# Antibody edits against a Pseudomonas DUF3077 protein

The surface this antibody Fv covers on its target, a DUF3077 domain-containing protein from Pseudomonas, comprises two helical patches and the C-terminal tail. All structures and binding changes here come from computation, not measurement.

Target: MTTPSWNSLLPGHQSMKTMSADELGAVEQASGDYLAVLANGISGIGHMLACTASNSETGISSSAVTDIGWMLESLGVLISNLSDTRNSADFLLTEVKVGE

Starting design: VH: DVQLQESGPSLVKPSQTLSLTCSVTGDSKTRGSWSWIRKFPGNRLEYMGYVNYDGDTYYNPSLKSRISITRDTSKNQYYLDLNSVTTEDTATYYCANLRREYWGQGTLVTVSA VL: DIVLTQSPATLSVTPGNSVSLSCRASQSVSRKLHWYQQKSHESPRLLIKYVSQRLSGIPSRFRGRGRGTRFRLSINSVETEDFGMYFCQQGKELPWTFGGGTKLEIK

Predicted structure:
């Protein structure tokens, strides 16, 4: 029995080999869009943490920091897996036209 | 399950045209591009060109005026023609769909008088 | 054409030991560098795409790293089935080009 992970929820290279050029283009675009959203979100969380840490009277709890830590760990794995999915779509689109 | 098989003469005389056929069988149809790659004695690999799903072609500039890659979609066959061959064209010729990891077994073509 | 230079030309190793193969490009290929294995009398087999992404069924002992012009393929704890030729291939610009290969052989 294996622990579920982000890569079990995303299309992999083998399942994508039978996709059409349009389907591959959609996967590439969506993966790229979500990577941009995640990068901006992580930057925003980092900014908030820096502002909070610079104020010694903020009252942020250790449990809240712990929860954020677990979330960022999981999102890091997701980012890695989304990057792999995007690269697989791009690889399979090489030498193939995609409609606009 | 997709399978690729190269066929054609194993011996060609200098100045003639080398003609090979790649026969594709199995579930995959016309997706992606179909390429020819050759491996020279001494293990050097050279990418020769492709024909893709839309019928577009690419040829390595090193072969430009000598090479033609065509297809017959009704037979699911892909063809390599290499004109005016010399002994330097002696190699094992592969057809492949590189990005989908389908390769033929390769066929040795010797160019000699 | 982008020239890929592989070193060493031959690596002799005792099974169980680890090795590292080098591939250098004459100009940047970004991360569009792929690794193939070819055993005697077989067609090339894609191991790793985009520097580090193993294909399905490729053991985790195969690891790729690098970017730009310098790339490496590591094989941790080499097994007897790993012996053969290894080629890098750039997918940055046509024509696609291959390295000259590294032969991995039993010591």

Binder residues carry HC (heavy chain) or LC (light chain), numbered sequentially along each; unlabelled residues are the target's. Each mutant is made from and compared with the template, the best design so far.

## The heavy-chain loops

HC Asn52 hydrogen-bonds to the Glu95 backbone. Does the HC Asn52→Tyr mutant bind more tightly or more loosely? Far more loosely, by prediction. No reliable pose emerges; the ring may be crowded beside HC Tyr50.

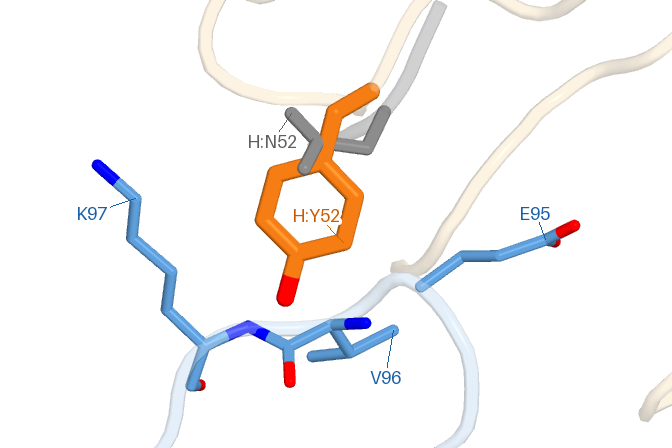
HC Asn52→Tyr overlaid on the template's pose near Glu95, Val96 and Lys97, with the old side chain gray, the new orange and target residues blue. Here and below, any dashes link polar atoms that lie close in one sampled model; only those that persist from model to model count as bonds in the text.

HC Arg31 only grazes Ser20. How does HC Arg31→Thr affect the favourability of binding? It is predicted to fall. The pose is uncertain, and so faint a contact does not explain the loss.

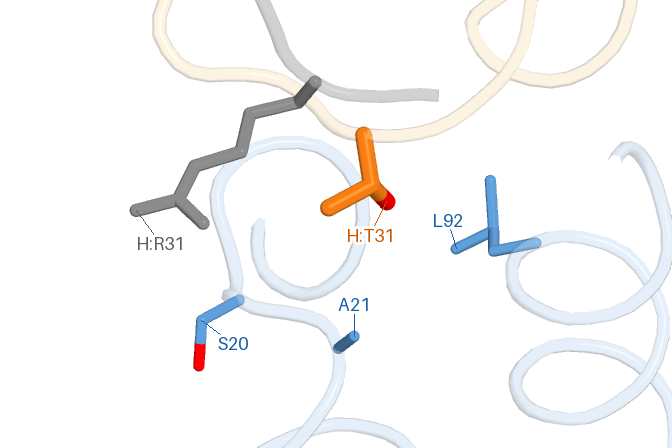
HC Arg31→Thr with Ser20, Ala21 and Leu92.

HC Glu101 hydrogen-bonds to His13 and forms a salt bridge with Lys17. Is the HC Glu101→Val mutant a stronger binder? No, it is modelled as weaker. Its placement is unclear, but valine can supply neither polar interaction.

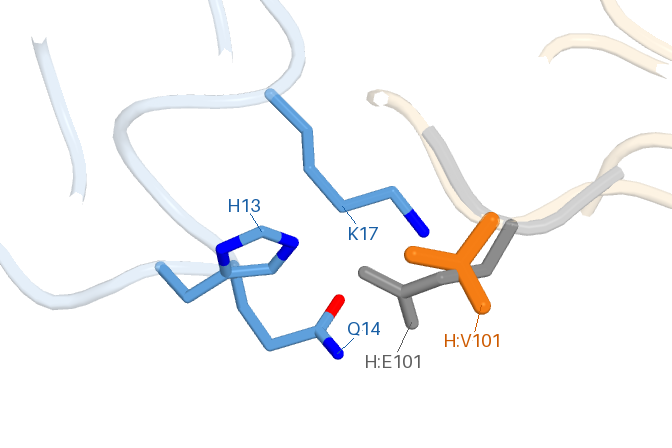
HC Glu101→Val with His13, Gln14 and Lys17.

## The helix around Phe91

LC Tyr50 rests against Asn87 and Phe91 and hydrogen-bonds to Asp90. Should LC Tyr50→Ala be prioritized? No, predicted binding drops sharply. No dependable pose is found, plausibly because a methyl group replaces neither ring nor hydroxyl.

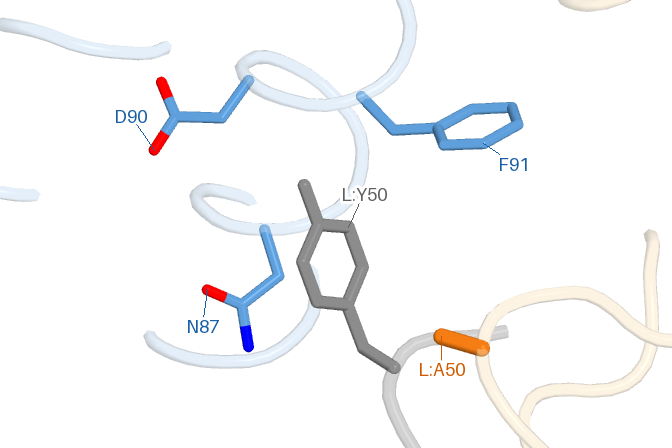
LC Tyr50→Ala with Asn87, Asp90 and Phe91.

LC Lys49 touches His13, Ser88 and Phe91, hydrogen-bonding to Ser88, while LC Ser56 skims Gln14. Do LC Lys49→Phe and LC Ser56→Glu tighten or loosen binding? They are predicted to tighten it, and this mutant becomes the template. LC Phe49 keeps the same neighbours without the hydrogen bond, LC Glu56 still skims Gln14, and LC Gln53 gains bonds to Asn87 and Ser88. A ring may suit this partly aromatic patch, though the edits are not separated.

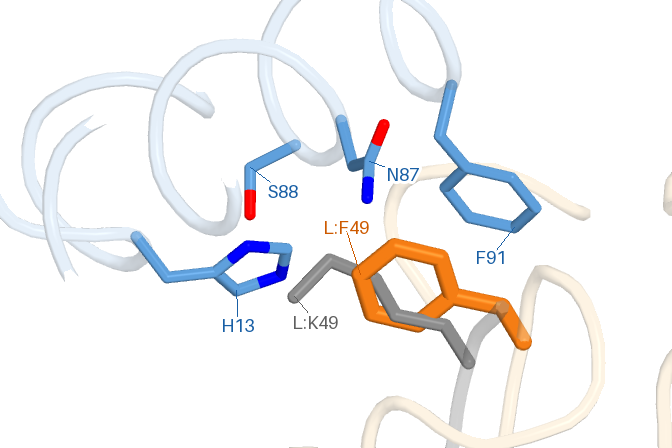
LC Lys49→Phe with His13, Asn87, Ser88 and Phe91.

## CDR-H2 and CDR-H1

HC Tyr50 lies against Glu95, whose backbone bonds to HC Asn52. How do HC Tyr50→Asn and HC Asn52→Tyr together affect binding? It is computed to become more favourable, and both edits join the template. HC Tyr52 lies along Glu95 and Lys97, HC Asn50 hardly reaches Glu95, and HC Arg31 gains contacts with Thr18, Met19 and Glu100. Since HC Tyr52 alone fares badly, the smaller neighbour probably makes room for it.

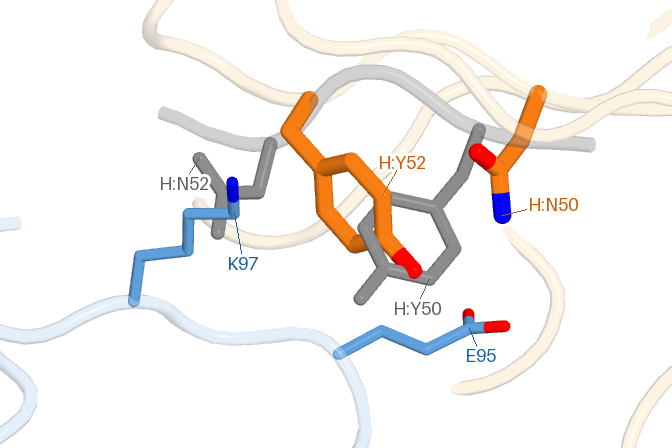
HC Tyr50→Asn and HC Asn52→Tyr with Glu95 and Lys97.

HC Lys29 has no lasting target contact, and the HC Gly32 backbone hydrogen-bonds to Glu100. Do HC Lys29→Ser and HC Gly32→Pro make a stronger binder? No, a far weaker one in the model. Neither new residue engages the target, and HC Arg31 loses Thr18, Met19 and Ser20. Proline lacks a backbone NH and may distort the loop, although either edit could contribute.

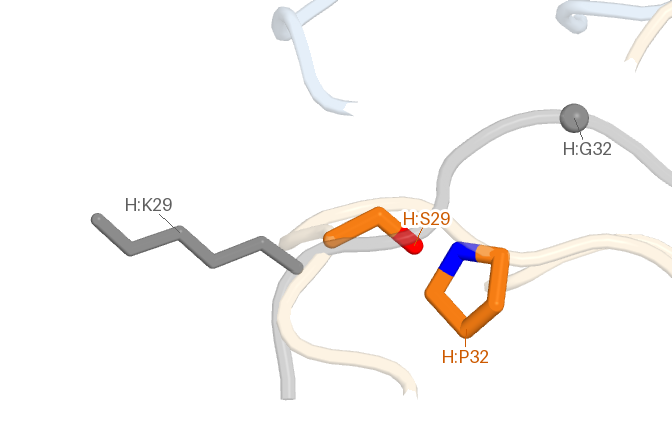
HC Lys29→Ser and HC Gly32→Pro, with the old binder overlaid on the new pose and no target residue near enough to draw.

HC Arg31 now bonds to the Thr18 backbone and touches Met19, Ser20 and Glu100. Does HC Arg31→Asn deserve priority? No, expected binding falls steeply. Asparagine meets only Val96, and the bond from HC Gly32 to Glu100 disappears. Arginine's reach and charge probably help span the Thr18 region and the acidic tail.

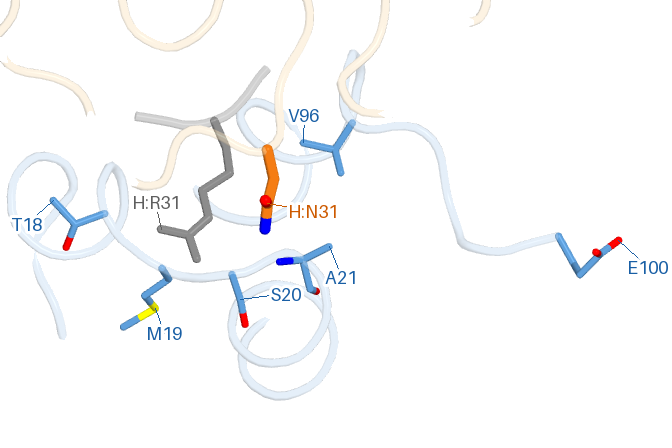
HC Arg31→Asn with Thr18, Met19, Ser20, Val96 and Glu100.

HC Arg31 holds those same contacts, and HC Leu98 brushes Phe91. Is binding tighter or looser with HC Arg31→Asp and HC Leu98→Lys? Much looser, the prediction says. No trustworthy pose results. Aspartate is short and could repel Glu100, but the lysine's share is unknown.

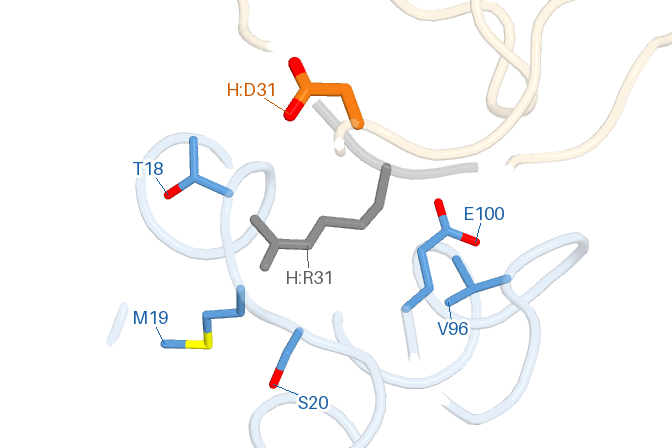
HC Arg31→Asp overlaid on the template's pose near Thr18, Met19, Ser20 and Glu100.

## From Phe91 to Lys97

HC Tyr52 contacts Glu95 and Lys97, and HC Arg99 contacts Phe91 and Thr94. What do HC Tyr52→Asp and HC Arg99→Ile do to the favourability of binding? They lower it in the model. HC Asp52 forms a salt bridge with Lys97 and HC Ile99 touches Phe91, Leu92 and Thr94, but the pose shifts and HC Arg31 loses Thr18, Met19 and Ser20. Those losses may outweigh the gains.

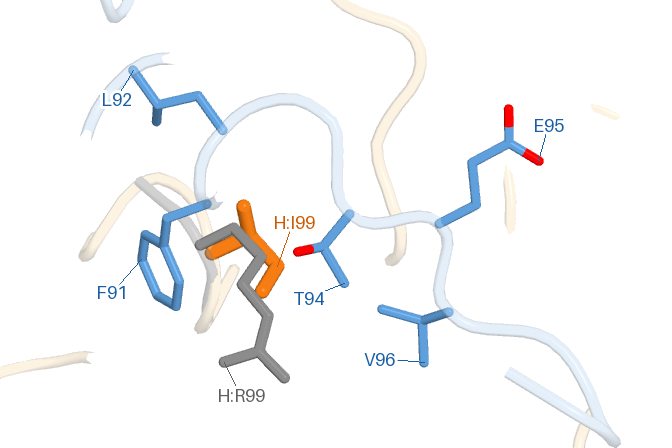
HC Arg99→Ile with Phe91, Leu92, Thr94 and Glu95.

HC Arg99 still sits against Phe91 and Thr94. Is the HC Arg99→Tyr mutant a stronger binder? Yes, it is predicted to be stronger, and it becomes the template. Tyrosine keeps both contacts and adds Glu95, which also gains hydrogen bonds from HC Tyr47 and HC Asn50. The broad ring probably fills this space better.

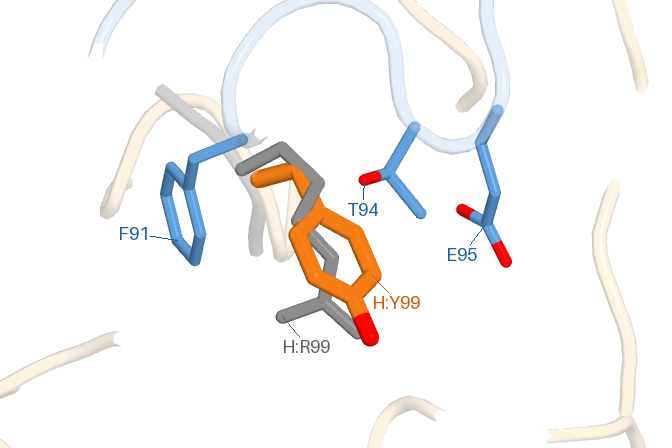
HC Arg99→Tyr with Phe91, Thr94 and Glu95.

HC Ser33 hydrogen-bonds to Glu95 through backbone and side chain, and HC Asn50 bonds to it too. Should HC Ser33→Lys with HC Asn50→His be prioritized? No, computed binding declines greatly. The lysine bonds to the Thr94 backbone and reaches Glu95 through its own backbone, forming no salt bridge, while the histidine loses steady contact. Small polar groups seem to fit here better.

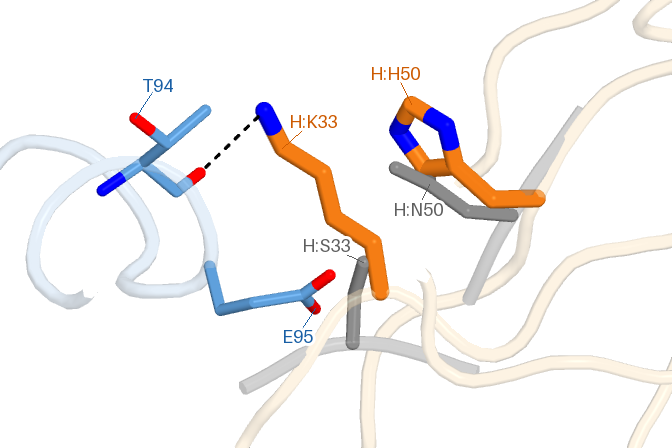
HC Ser33→Lys and HC Asn50→His with Thr94 and Glu95.

LC Phe49 nestles among His13, Asn87, Ser88 and Phe91. Does the LC Phe49→Gln mutant bind more tightly or more loosely? More loosely, as modelled. Glutamine bonds to Ser88 and keeps Phe91 but gives up His13 and Asn87, suggesting that the ring's coverage matters more than a hydrogen bond.

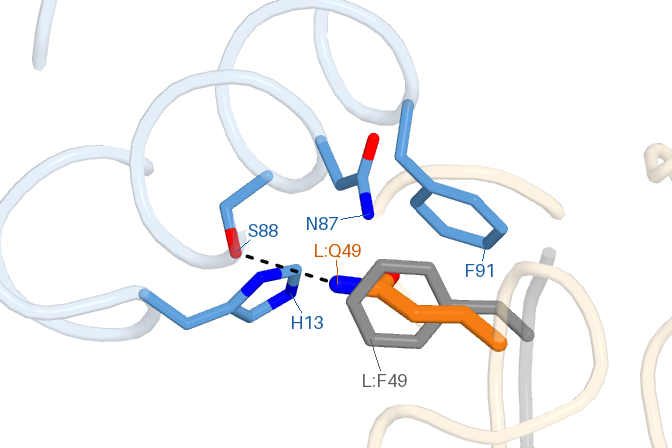
LC Phe49→Gln with His13, Asn87, Ser88 and Phe91.

## The tail and the rim

The HC Gly32 backbone bonds to Glu100, and LC Leu94 lightly touches Glu95. How is binding affected by HC Gly32→Phe with LC Leu94→Asp? It is predicted to be far less favourable. The phenylalanine merely grazes Lys17, the aspartate has no steady partner, and HC Arg31 loses its bond to Glu100. Bulk in the loop, or an acid near Glu95, could be responsible.

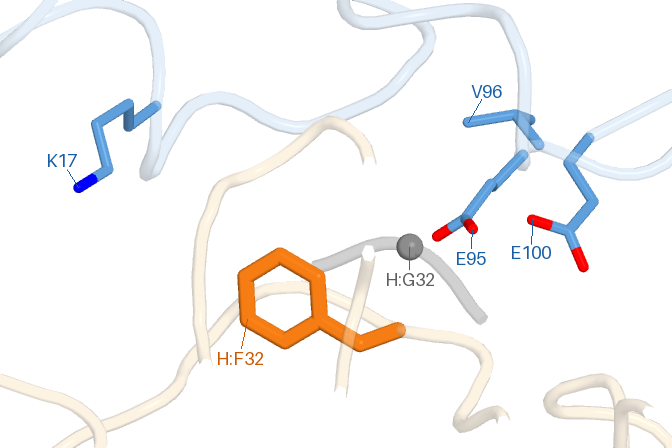
HC Gly32→Phe with Lys17, Glu95, Val96 and Glu100.

HC Tyr53 leans on Lys97 and Glu100, and LC Glu56 now touches His13 and bonds to its backbone. Do HC Tyr53→Gln and LC Glu56→His give a stronger binder? No, predicted binding is about equal, so the template stays. HC Gln53 contacts Glu100 and bonds to it through the backbone, while LC His56 loses steady contact. Gains and losses may cancel.

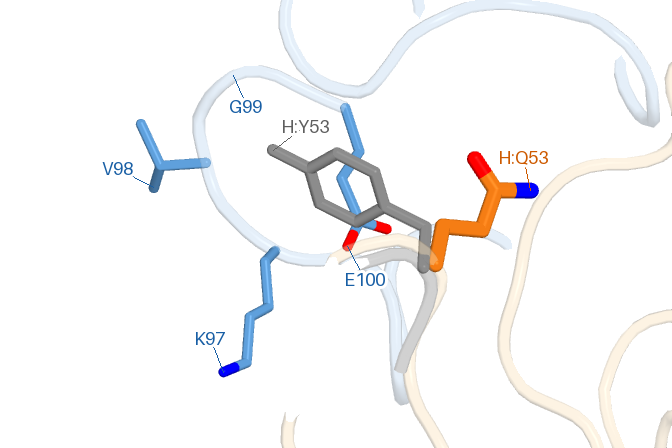
HC Tyr53→Gln with Lys97, Val98, Gly99 and Glu100.

## What this target wants

The best design carries HC Tyr50→Asn, HC Asn52→Tyr, HC Arg99→Tyr, LC Lys49→Phe and LC Ser56→Glu. It is predicted to bind far better than the start, with moderate confidence in the interface.

Final design: VH: DVQLQESGPSLVKPSQTLSLTCSVTGDSKTRGSWSWIRKFPGNRLEYMGNVYYDGDTYYNPSLKSRISITRDTSKNQYYLDLNSVTTEDTATYYCANLYREYWGQGTLVTVSA VL: DIVLTQSPATLSVTPGNSVSLSCRASQSVSRKLHWYQQKSHESPRLLIFYVSQRLEGIPSRFRGRGRGTRFRLSINSVETEDFGMYFCQQGKELPWTFGGGTKLEIK

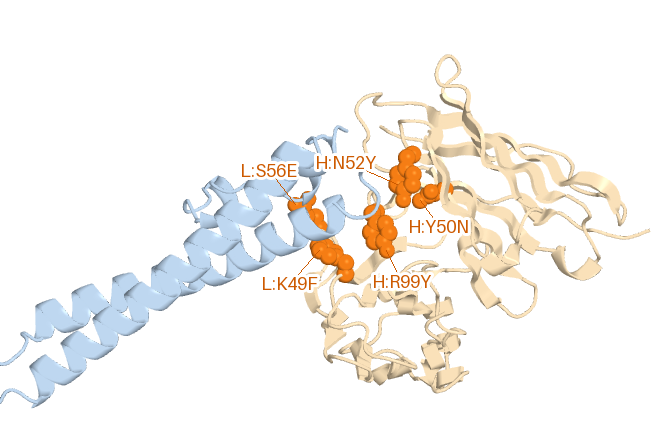
The final complex, with the target pale blue, the binder pale orange and changed side chains as orange spheres.

The predictions favor aromatic rings around Phe91, at LC 49, LC 50 and HC 99. Near Glu95 they favor small polar residues at HC 33 and HC 50, with tyrosine at HC 52 only once HC 50 is smaller. They also favor arginine at HC 31, glycine at HC 32 and glutamate at HC 101, facing His13 and Lys17.

They disfavor shortening HC Arg31, removing the rings beside Phe91 and, on the evidence of paired edits only, replacing HC Gly32 or crowding Glu95.